# Designing a nanobody against an Asp23/Gls24 family protein

How do you grip a helical surface on which greasy side chains lie next to polar and charged ones? Covering the greasy groups releases water, which helps, but burying a polar group without a partner has a cost. That is our problem with the Asp23/Gls24 family envelope stress response protein from Marmoricola endophyticus.

Here is the target: MAFRVHGVKETGPSYCRHVEGEALRRAVDAAMVPMVASLGGAGVLDAHWLPDRAGEPVVWLRVRTEIQRVELQAQAWLLPQVQVLLTRLSVPYAVIARLRLEVTSVEAEDDLLNG

And here is our starting binder, a nanobody of 126 residues: EVQLVESGGGLVQAGDSLRLSCTASGRTSNIFAMAWFRQAPGKEREFVSVIFRNGGYTDYADSVRGRFSISADSAKNTVYLQMNSLKPEDTAVYYCAVVRLNDDGSPRVNGDLFHWGQGTQVTVSS

Computed backbone of the complex, before any changes:
């Protein structure tokens, strides 16, 4: 579900208004650049904003090693930092408050693909 | 709770500089980040700049990058926004905001990520 749909009158089944959804997705993806810049010292290589199957917002941060993932995922400041950086794009506060954060590693992804 | 007092706003001409200050008092121990937002008449409040206590990282909205600079004086519980090369489109009420963590380190819920100051008016005339 596109986050831009707040304020849109819903007249049918759940939908993603393709043009508004893409514009919102592109705007939120632009916030991923400063997110990587902010978190690069902690080892973050890239970040993605993807809704889950229920349409709830999830940010995925990707690091190189499992050690980095474990260390980063333990940091209580991580979620608030992501939330603050997302305010750059006037993302609705209710969406930011529901945000889930996931950390993954290249190492774990490679093990999954090759094991 | 935490109280925020902004100062330094005013009327200036395009090209001028201003320095805004925001002083935090009261419950300041769990402040994780301090930020500036602004709101022009008829527009939504928009992000301007942030400084994180962890690591001192700073960030800026693209519209002000290179012209504005955020800094902090932790001895005074104060954050500053140095605004250079001001343009008429910078005209807005500027709000100081803080992000506080709960005692267990979790973020606050129910949409109260920021605690807001009262705002200070900046008006840039051509």

Every structure is predicted, and every binding outcome is computed from those structures rather than measured. Numbering runs sequentially along each chain, without an antibody scheme. At each step, a script makes substitutions in the best design so far, here always in the binder's three recognition loops, CDR1, CDR2 and CDR3.

Step 1. Computationally, the binder carrying Arg100 to Leu compares favorably with the starting design. The start has no reliable placement on the target, and this variant does. Yet Leu100, in CDR3, makes no lasting contact, so the contacts don't explain the gain. Perhaps removing the charge helps the loop settle. We keep Leu100.

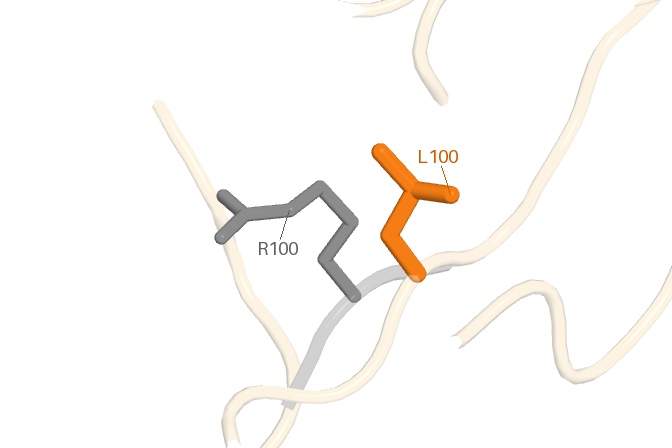
Arg100 to Leu, with no target residue near enough to draw; in the close-ups, old side chains are gray, new ones orange and target residues blue. Each close-up shows one of several predicted models, with close polar atoms joined by dashes; the text counts only contacts that most of the models share.

Step 2. If Val50 to Met and Val109 to Ile go ahead, the best design so far is expected to remain the better binder. Val50 in CDR2 only grazes the target's Val84, and Val109 in CDR3 grazes its Tyr93. Larger side chains could in principle fill those gaps, but the variant has no dependable pose. We keep both valines.

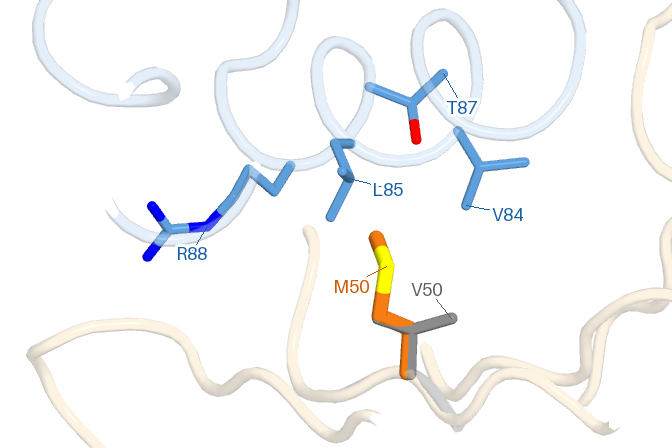
Val50 to Met, overlaid on the earlier pose, near the target's Val84, Leu85, Thr87 and Arg88.

Step 3. We change the binder with Phe52 to Thr, Asp59 to Tyr, Gly105 to Met and Val109 to Met. The predicted outcome is a steep decline. In CDR2, Phe52 rests against the target's Gln81, Val84 and Leu85, and Asp59 forms a salt bridge with its Arg88. Threonine covers less surface, and tyrosine lacks the negative charge. Those losses may matter more than changing the light contacts at 105 and 109, but the variant cannot be placed reliably, and we discard it.

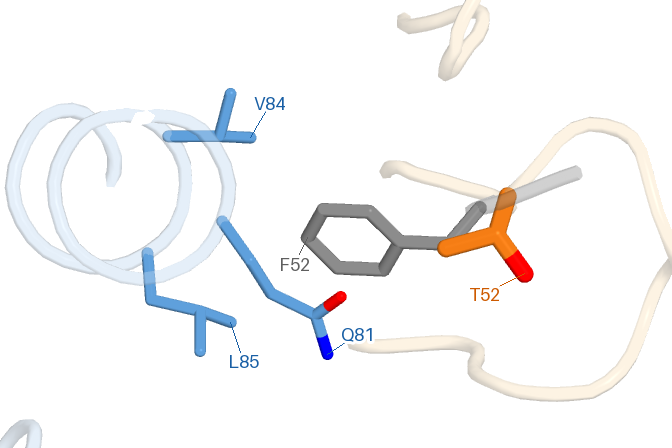
Phe52 to Thr, overlaid on the earlier pose, beside the target's Gln81, Val84 and Leu85.

Step 4. The set Phe52 to Arg, Tyr57 to Phe, Gly105 to Phe and Leu113 to Glu is likely a major setback for modelled binding. Leu113 in CDR3 lies against the target's Gln83, Val84 and Tyr93, so charges now replace both nonpolar side chains flanking that valine. Tyr57 in CDR2 also loses the hydroxyl that presumably makes its hydrogen bond to the backbone of target Pro34. No convincing pose remains, and we keep none of these.

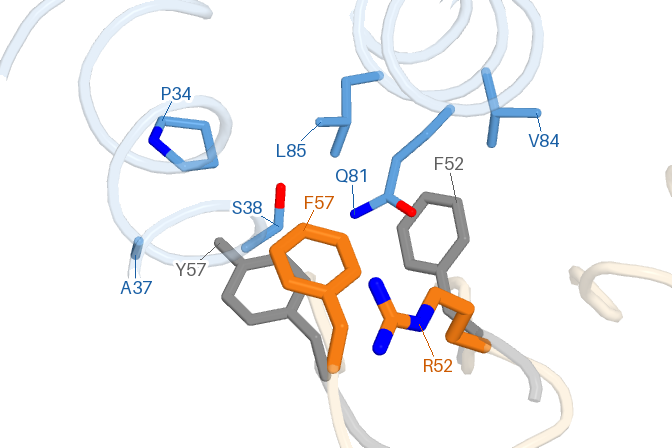
Tyr57 to Phe and Phe52 to Arg, overlaid on the earlier pose, with the target's Pro34, Ser38, Val84 and Leu85.

Step 5. I'd call Tyr57 to Met a loser for predicted binding. Besides its hydrogen bond, the tyrosine packs against the target's Pro34, Ala37 and Ser38. Methionine merely brushes target Ser38 and Gln81. The binder's Asn54 picks up a contact with target Trp77, but in this setting that apparently doesn't compensate. Tyr57 stays.

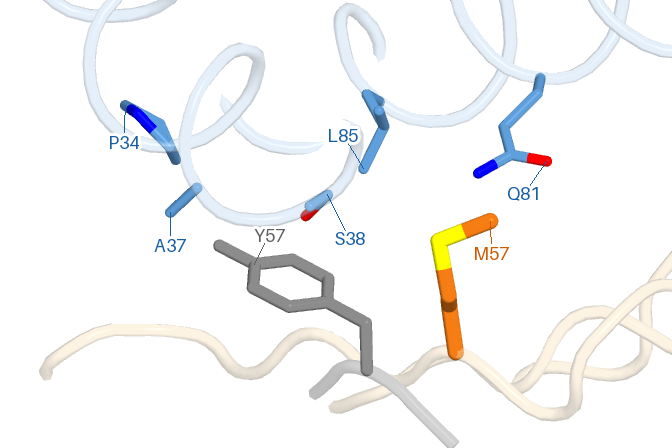
Tyr57 to Met beside the target's Pro34, Ala37, Ser38 and Gln81.

Step 6. For Leu101 to Arg with Gly111 to Val, the computed outcome against the best design so far is a heavy loss. Leu101 sits on the target's Pro80, a nonpolar ring with little to offer a charge. Gly111 just reaches target Tyr93, and valine may restrict how CDR3 bends there. Either could explain why the pose becomes uncertain, and both are dropped.

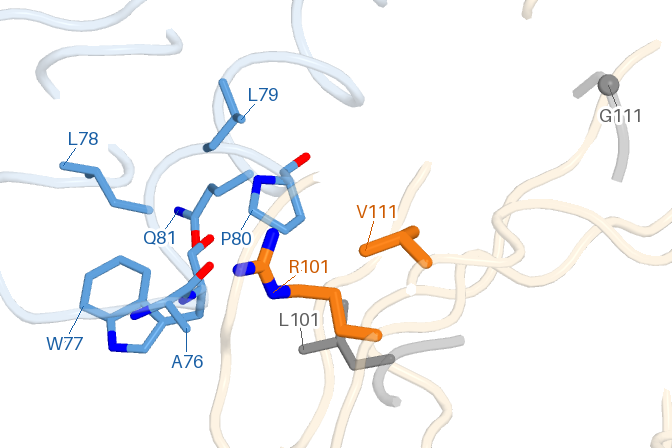
Leu101 to Arg and Gly111 to Val, overlaid on the earlier pose, with the target's Trp77, Pro80 and Gln81.

Step 7. Computationally, the binder carrying Tyr57 to Trp and Pro107 to Thr compares unfavorably with the best design so far. Tryptophan is bulkier and cannot reproduce tyrosine's hydrogen-bond geometry. Threonine puts a polar group where Pro107, in CDR3, meets the target's Pro80. With no trustworthy pose we can't separate the effects, and we keep neither.

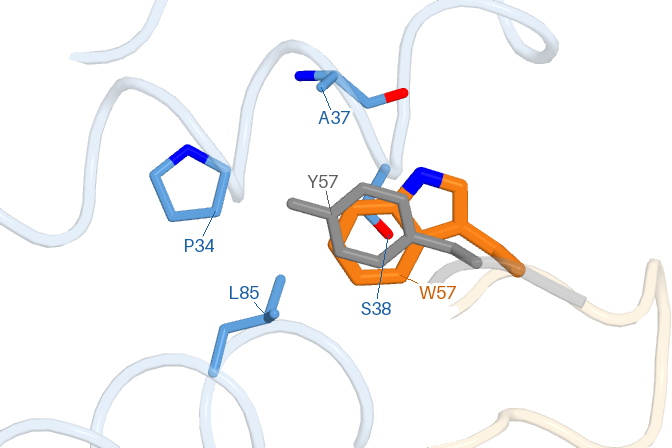
Tyr57 to Trp near the target's Pro34, Ala37, Ser38 and Leu85.

Step 8. If Phe32 to Ser and Phe52 to Val go ahead, the best design so far should be much the better binder, by prediction. Phe32 in CDR1 covers the target's Trp77, Pro80 and Gln81, and Phe52 continues along that helix. Shrinking both probably leaves too little nonpolar contact to fix an orientation. Both rings stay.

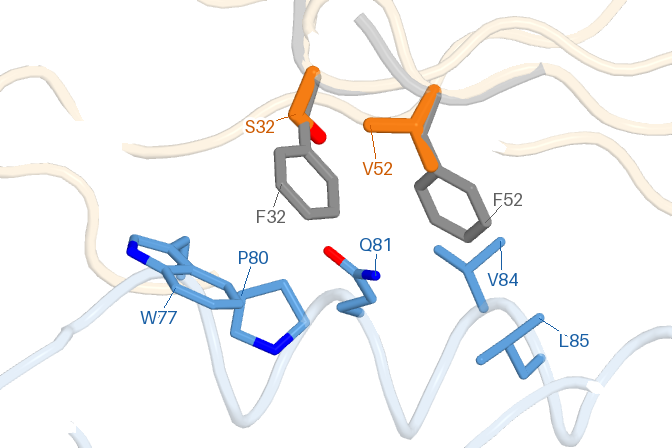
Phe52 to Val and Phe32 to Ser, overlaid on the earlier pose, with the target's Trp77, Pro80, Gln81, Val84 and Leu85.

Step 9. We change Phe52 to Leu and Asp59 to Phe, and the modelled outcome is a sharp decline. Both new residues are hydrophobic, but leucine lacks a flat face for the target's Val84 and Leu85, and phenylalanine cannot form a salt bridge with its Arg88. The placement turns unreliable, so greasiness alone seems insufficient. We discard the pair.

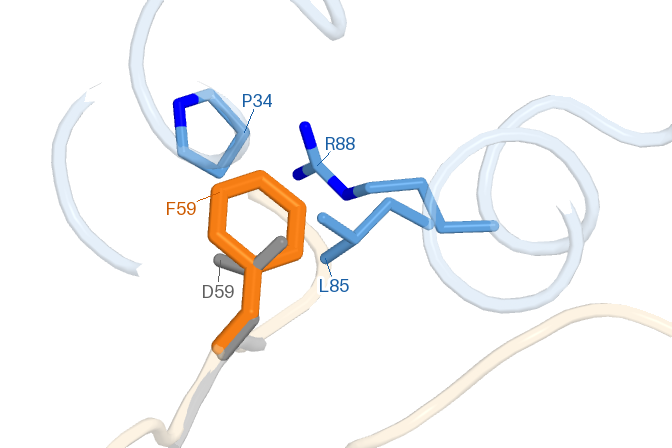
Asp59 to Phe, overlaid on the earlier pose, near the target's Pro34, Leu85 and Arg88.

Step 10. Making Phe32 to Tyr, Phe52 to His, Asp59 to Ser and Asp112 to Phe is likely a serious setback for predicted binding. Positions 32 and 52 keep rings, though more polar ones, against a largely nonpolar patch. The salt bridge at 59 goes, and bulk arrives where Asp112 in CDR3 skims the target's Tyr93. No clear pose emerges to tell us which matters, and we reject all four.

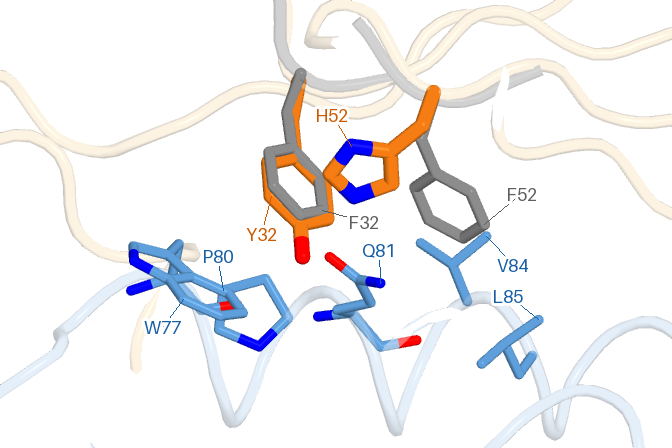
Phe32 to Tyr and Phe52 to His, overlaid on the earlier pose, facing the target's Trp77, Pro80, Gln81, Val84 and Leu85.

Step 11. I'd call the set Phe32 to Asn, Leu101 to Trp, Asp112 to Trp and Phe114 to Ser a loser by a wide computed margin. Phe114 in CDR3 leans on the target's Val84 and Thr87, so, counting Phe32, two contacting rings become small polar groups. The tryptophans add bulk elsewhere, but the variant finds no settled position, and we leave it behind.

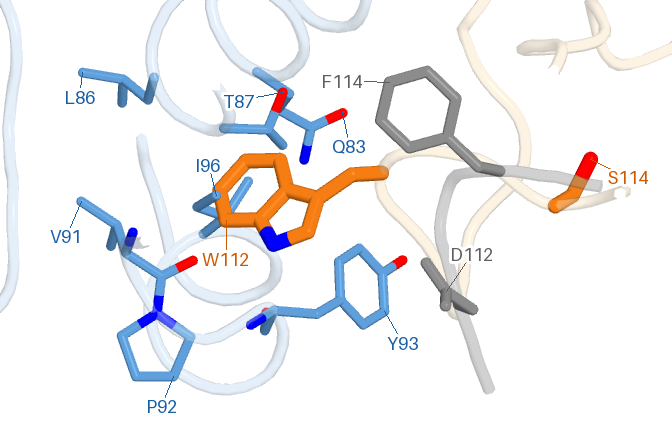
Asp112 to Trp and Phe114 to Ser, overlaid on the earlier pose, near the target's Gln83, Thr87 and Tyr93.

Step 12. For Asn54 to Pro, Gly55 to Asn, Tyr57 to Met and Pro107 to Leu, the predicted outcome against the best design so far is a gain. The pose shifts. Two CDR2 positions that had no lasting contact now engage: Pro54 packs against the target's Trp77, and Asn55 hydrogen-bonds to its Gln81. Met57 gives up the tyrosine's contacts for target Leu39, Gly41 and Ala42. Leu107 reaches beyond target Pro80 to Gln83 and Val84. Elsewhere, the binder's Phe32 gains target Val84, its Leu101 leaves target Pro80, and its Leu113 trades target Gln83 and Tyr93 for Thr87. Notice that Met57 fared worse alone, so its value may depend on the pose. All four carry forward, with the credit undivided.

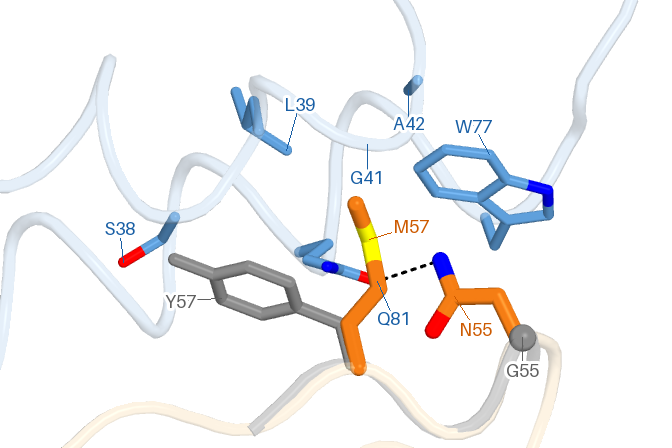
Tyr57 to Met and Gly55 to Asn, with the previous binder overlaid on the variant's pose, near the target's Leu39, Ala42, Trp77 and Gln81.

Step 13. Computationally, the binder carrying Phe32 to Ile and Pro54 to Val compares very unfavorably with the best design so far. Both original rings lie against the target's Trp77, and Phe32 also spans its Pro80, Gln81 and Val84. The branched replacements are still nonpolar, yet the pose becomes doubtful, which suggests that shape matters here. We keep the rings.

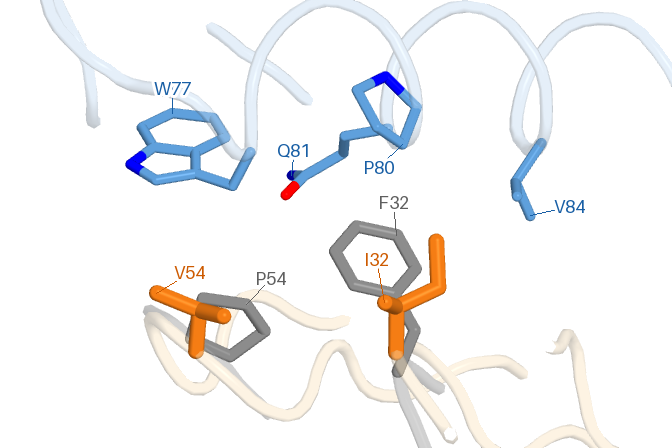
Phe32 to Ile and Pro54 to Val beside the target's Trp77, Pro80, Gln81 and Val84.

Step 14. If Phe32 to Tyr, Met57 to His, Val99 to Leu and Gly105 to Phe go ahead, the best design so far is predicted to stay far ahead. Val99 in CDR3 already touches the target's Val84, and Gly105 skirts its Pro80, so enlarging them may crowd the helix. The other two substitutions add polarity, facing target Trp77 and Leu39 respectively. The variant has no credible pose and is dropped.

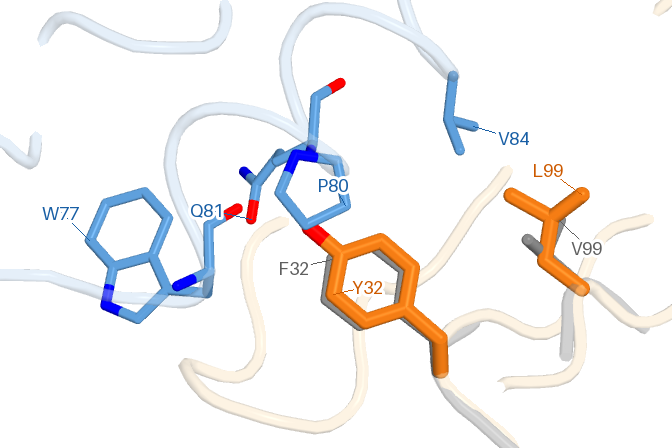
Phe32 to Tyr and Val99 to Leu, overlaid on the earlier pose, with the target's Trp77, Pro80, Gln81 and Val84.

Step 15. We make one change, Leu107 to Pro, and the predicted outcome is a severe decline. This reversion isolates one substitution from step 12. Leucine spans the target's Pro80, Gln83 and Val84, and with proline no reliable pose survives. Proline served in the earlier arrangement, so I infer that the shifted one depends on leucine's reach or freer backbone. Leu107 stays.

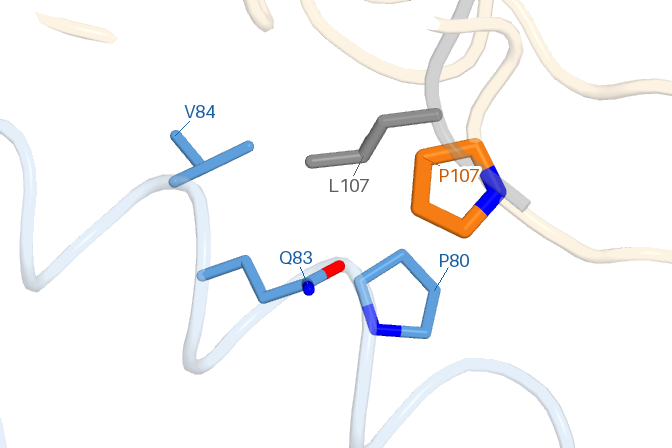
Leu107 to Pro beside the target's Pro80, Gln83 and Val84.

Step 16. Arg53 to Trp with Asn110 to Asp is likely an improvement in modelled binding. Neither position, in CDR2 and CDR3 respectively, holds a persistent target contact before or after, so the contacts offer no explanation. Both substitutions lower the binder's net charge, and either might steady a loop, but that is conjecture. We keep both.

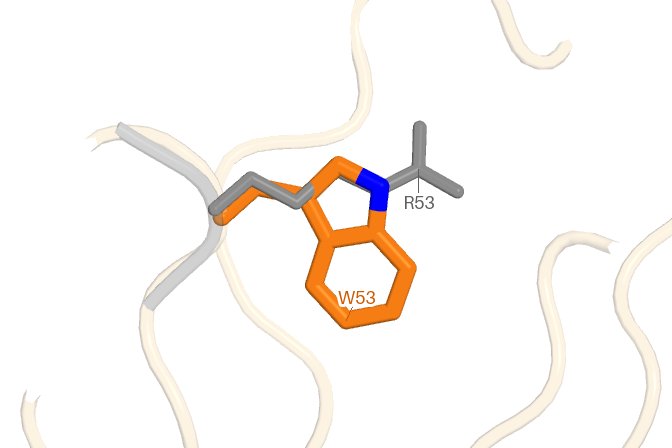
Arg53 to Trp, with no target residue near enough to draw.

Step 17. I'd call the set Phe52 to Leu, Asn55 to Arg, Asp59 to Ala and Phe114 to Tyr a heavy loser for predicted binding. The binder lands differently. Position 52 leaves the target's Gln81, Val84 and Leu85 for its Ala31. Position 55 loses target Trp77 and the hydrogen bond to Gln81, and only brushes Leu89 and Ser90. Position 59 exchanges its salt bridge and packing for target Ala30, while 114 loses its faint touch on target Thr87. Removing several anchors at once probably releases the pose, and we keep none of these.

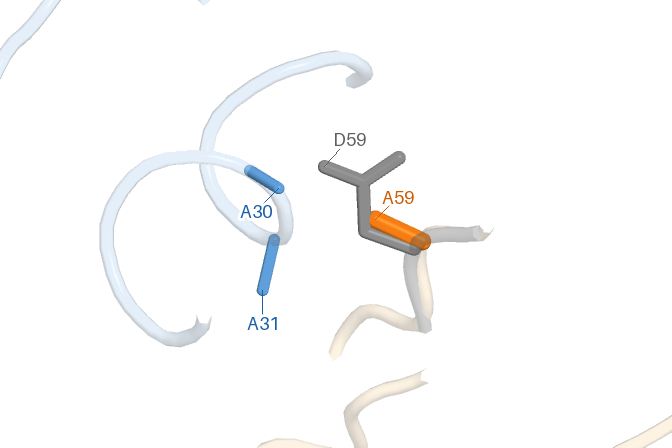
Asp59 to Ala, with the previous binder overlaid on the variant's pose, near the target's Ala30 and Ala31.

The best design overall is the one from step 16: EVQLVESGGGLVQAGDSLRLSCTASGRTSNIFAMAWFRQAPGKEREFVSVIFWPNGMTDYADSVRGRFSISADSAKNTVYLQMNSLKPEDTAVYYCAVVLLNDDGSLRVDGDLFHWGQGTQVTVSS

It carries Trp53, Pro54, Asn55, Met57, Leu100, Leu107 and Asp110. It is predicted to bind far better than the start, though confidence in the modelled interface is only moderate.

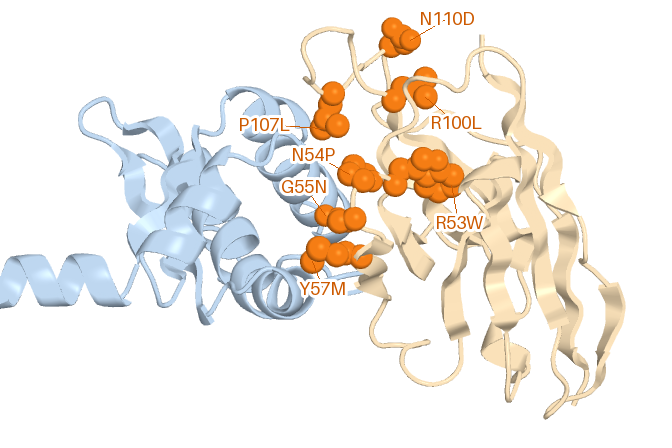
The final complex, with the target pale blue, the binder pale orange and side chains that differ from the start as orange spheres.

So what does this target want? The predictions favor nonpolar cover along its helical face from Trp77 to Thr87, centered on Val84. The binder supplies that with phenylalanines at 32 and 52, a compact valine at 99, and leucines at 107 and 113. Leu107 has direct support from a single substitution, whereas the phenylalanines are only ever replaced alongside other changes.

Around that core, the predictions favor Pro54 against the target's Trp77, an amide at 55 to pair with its Gln81, Met57 on its Leu39 and Val109 on its Tyr93. For the target's Arg88, they favor a negative charge at binder position 59. The framework's Phe47 also packs against that arginine, while the framework's Arg65 brings a like charge close, a possible liability that remains untested.

The predictions also favor retaining Leu100 and the Trp53 and Asp110 pair, although none makes a lasting contact. They weigh against shrinking the two core rings or making them polar, removing the salt bridge, putting charges on the nonpolar patch, and returning to proline at 107 in the final pose.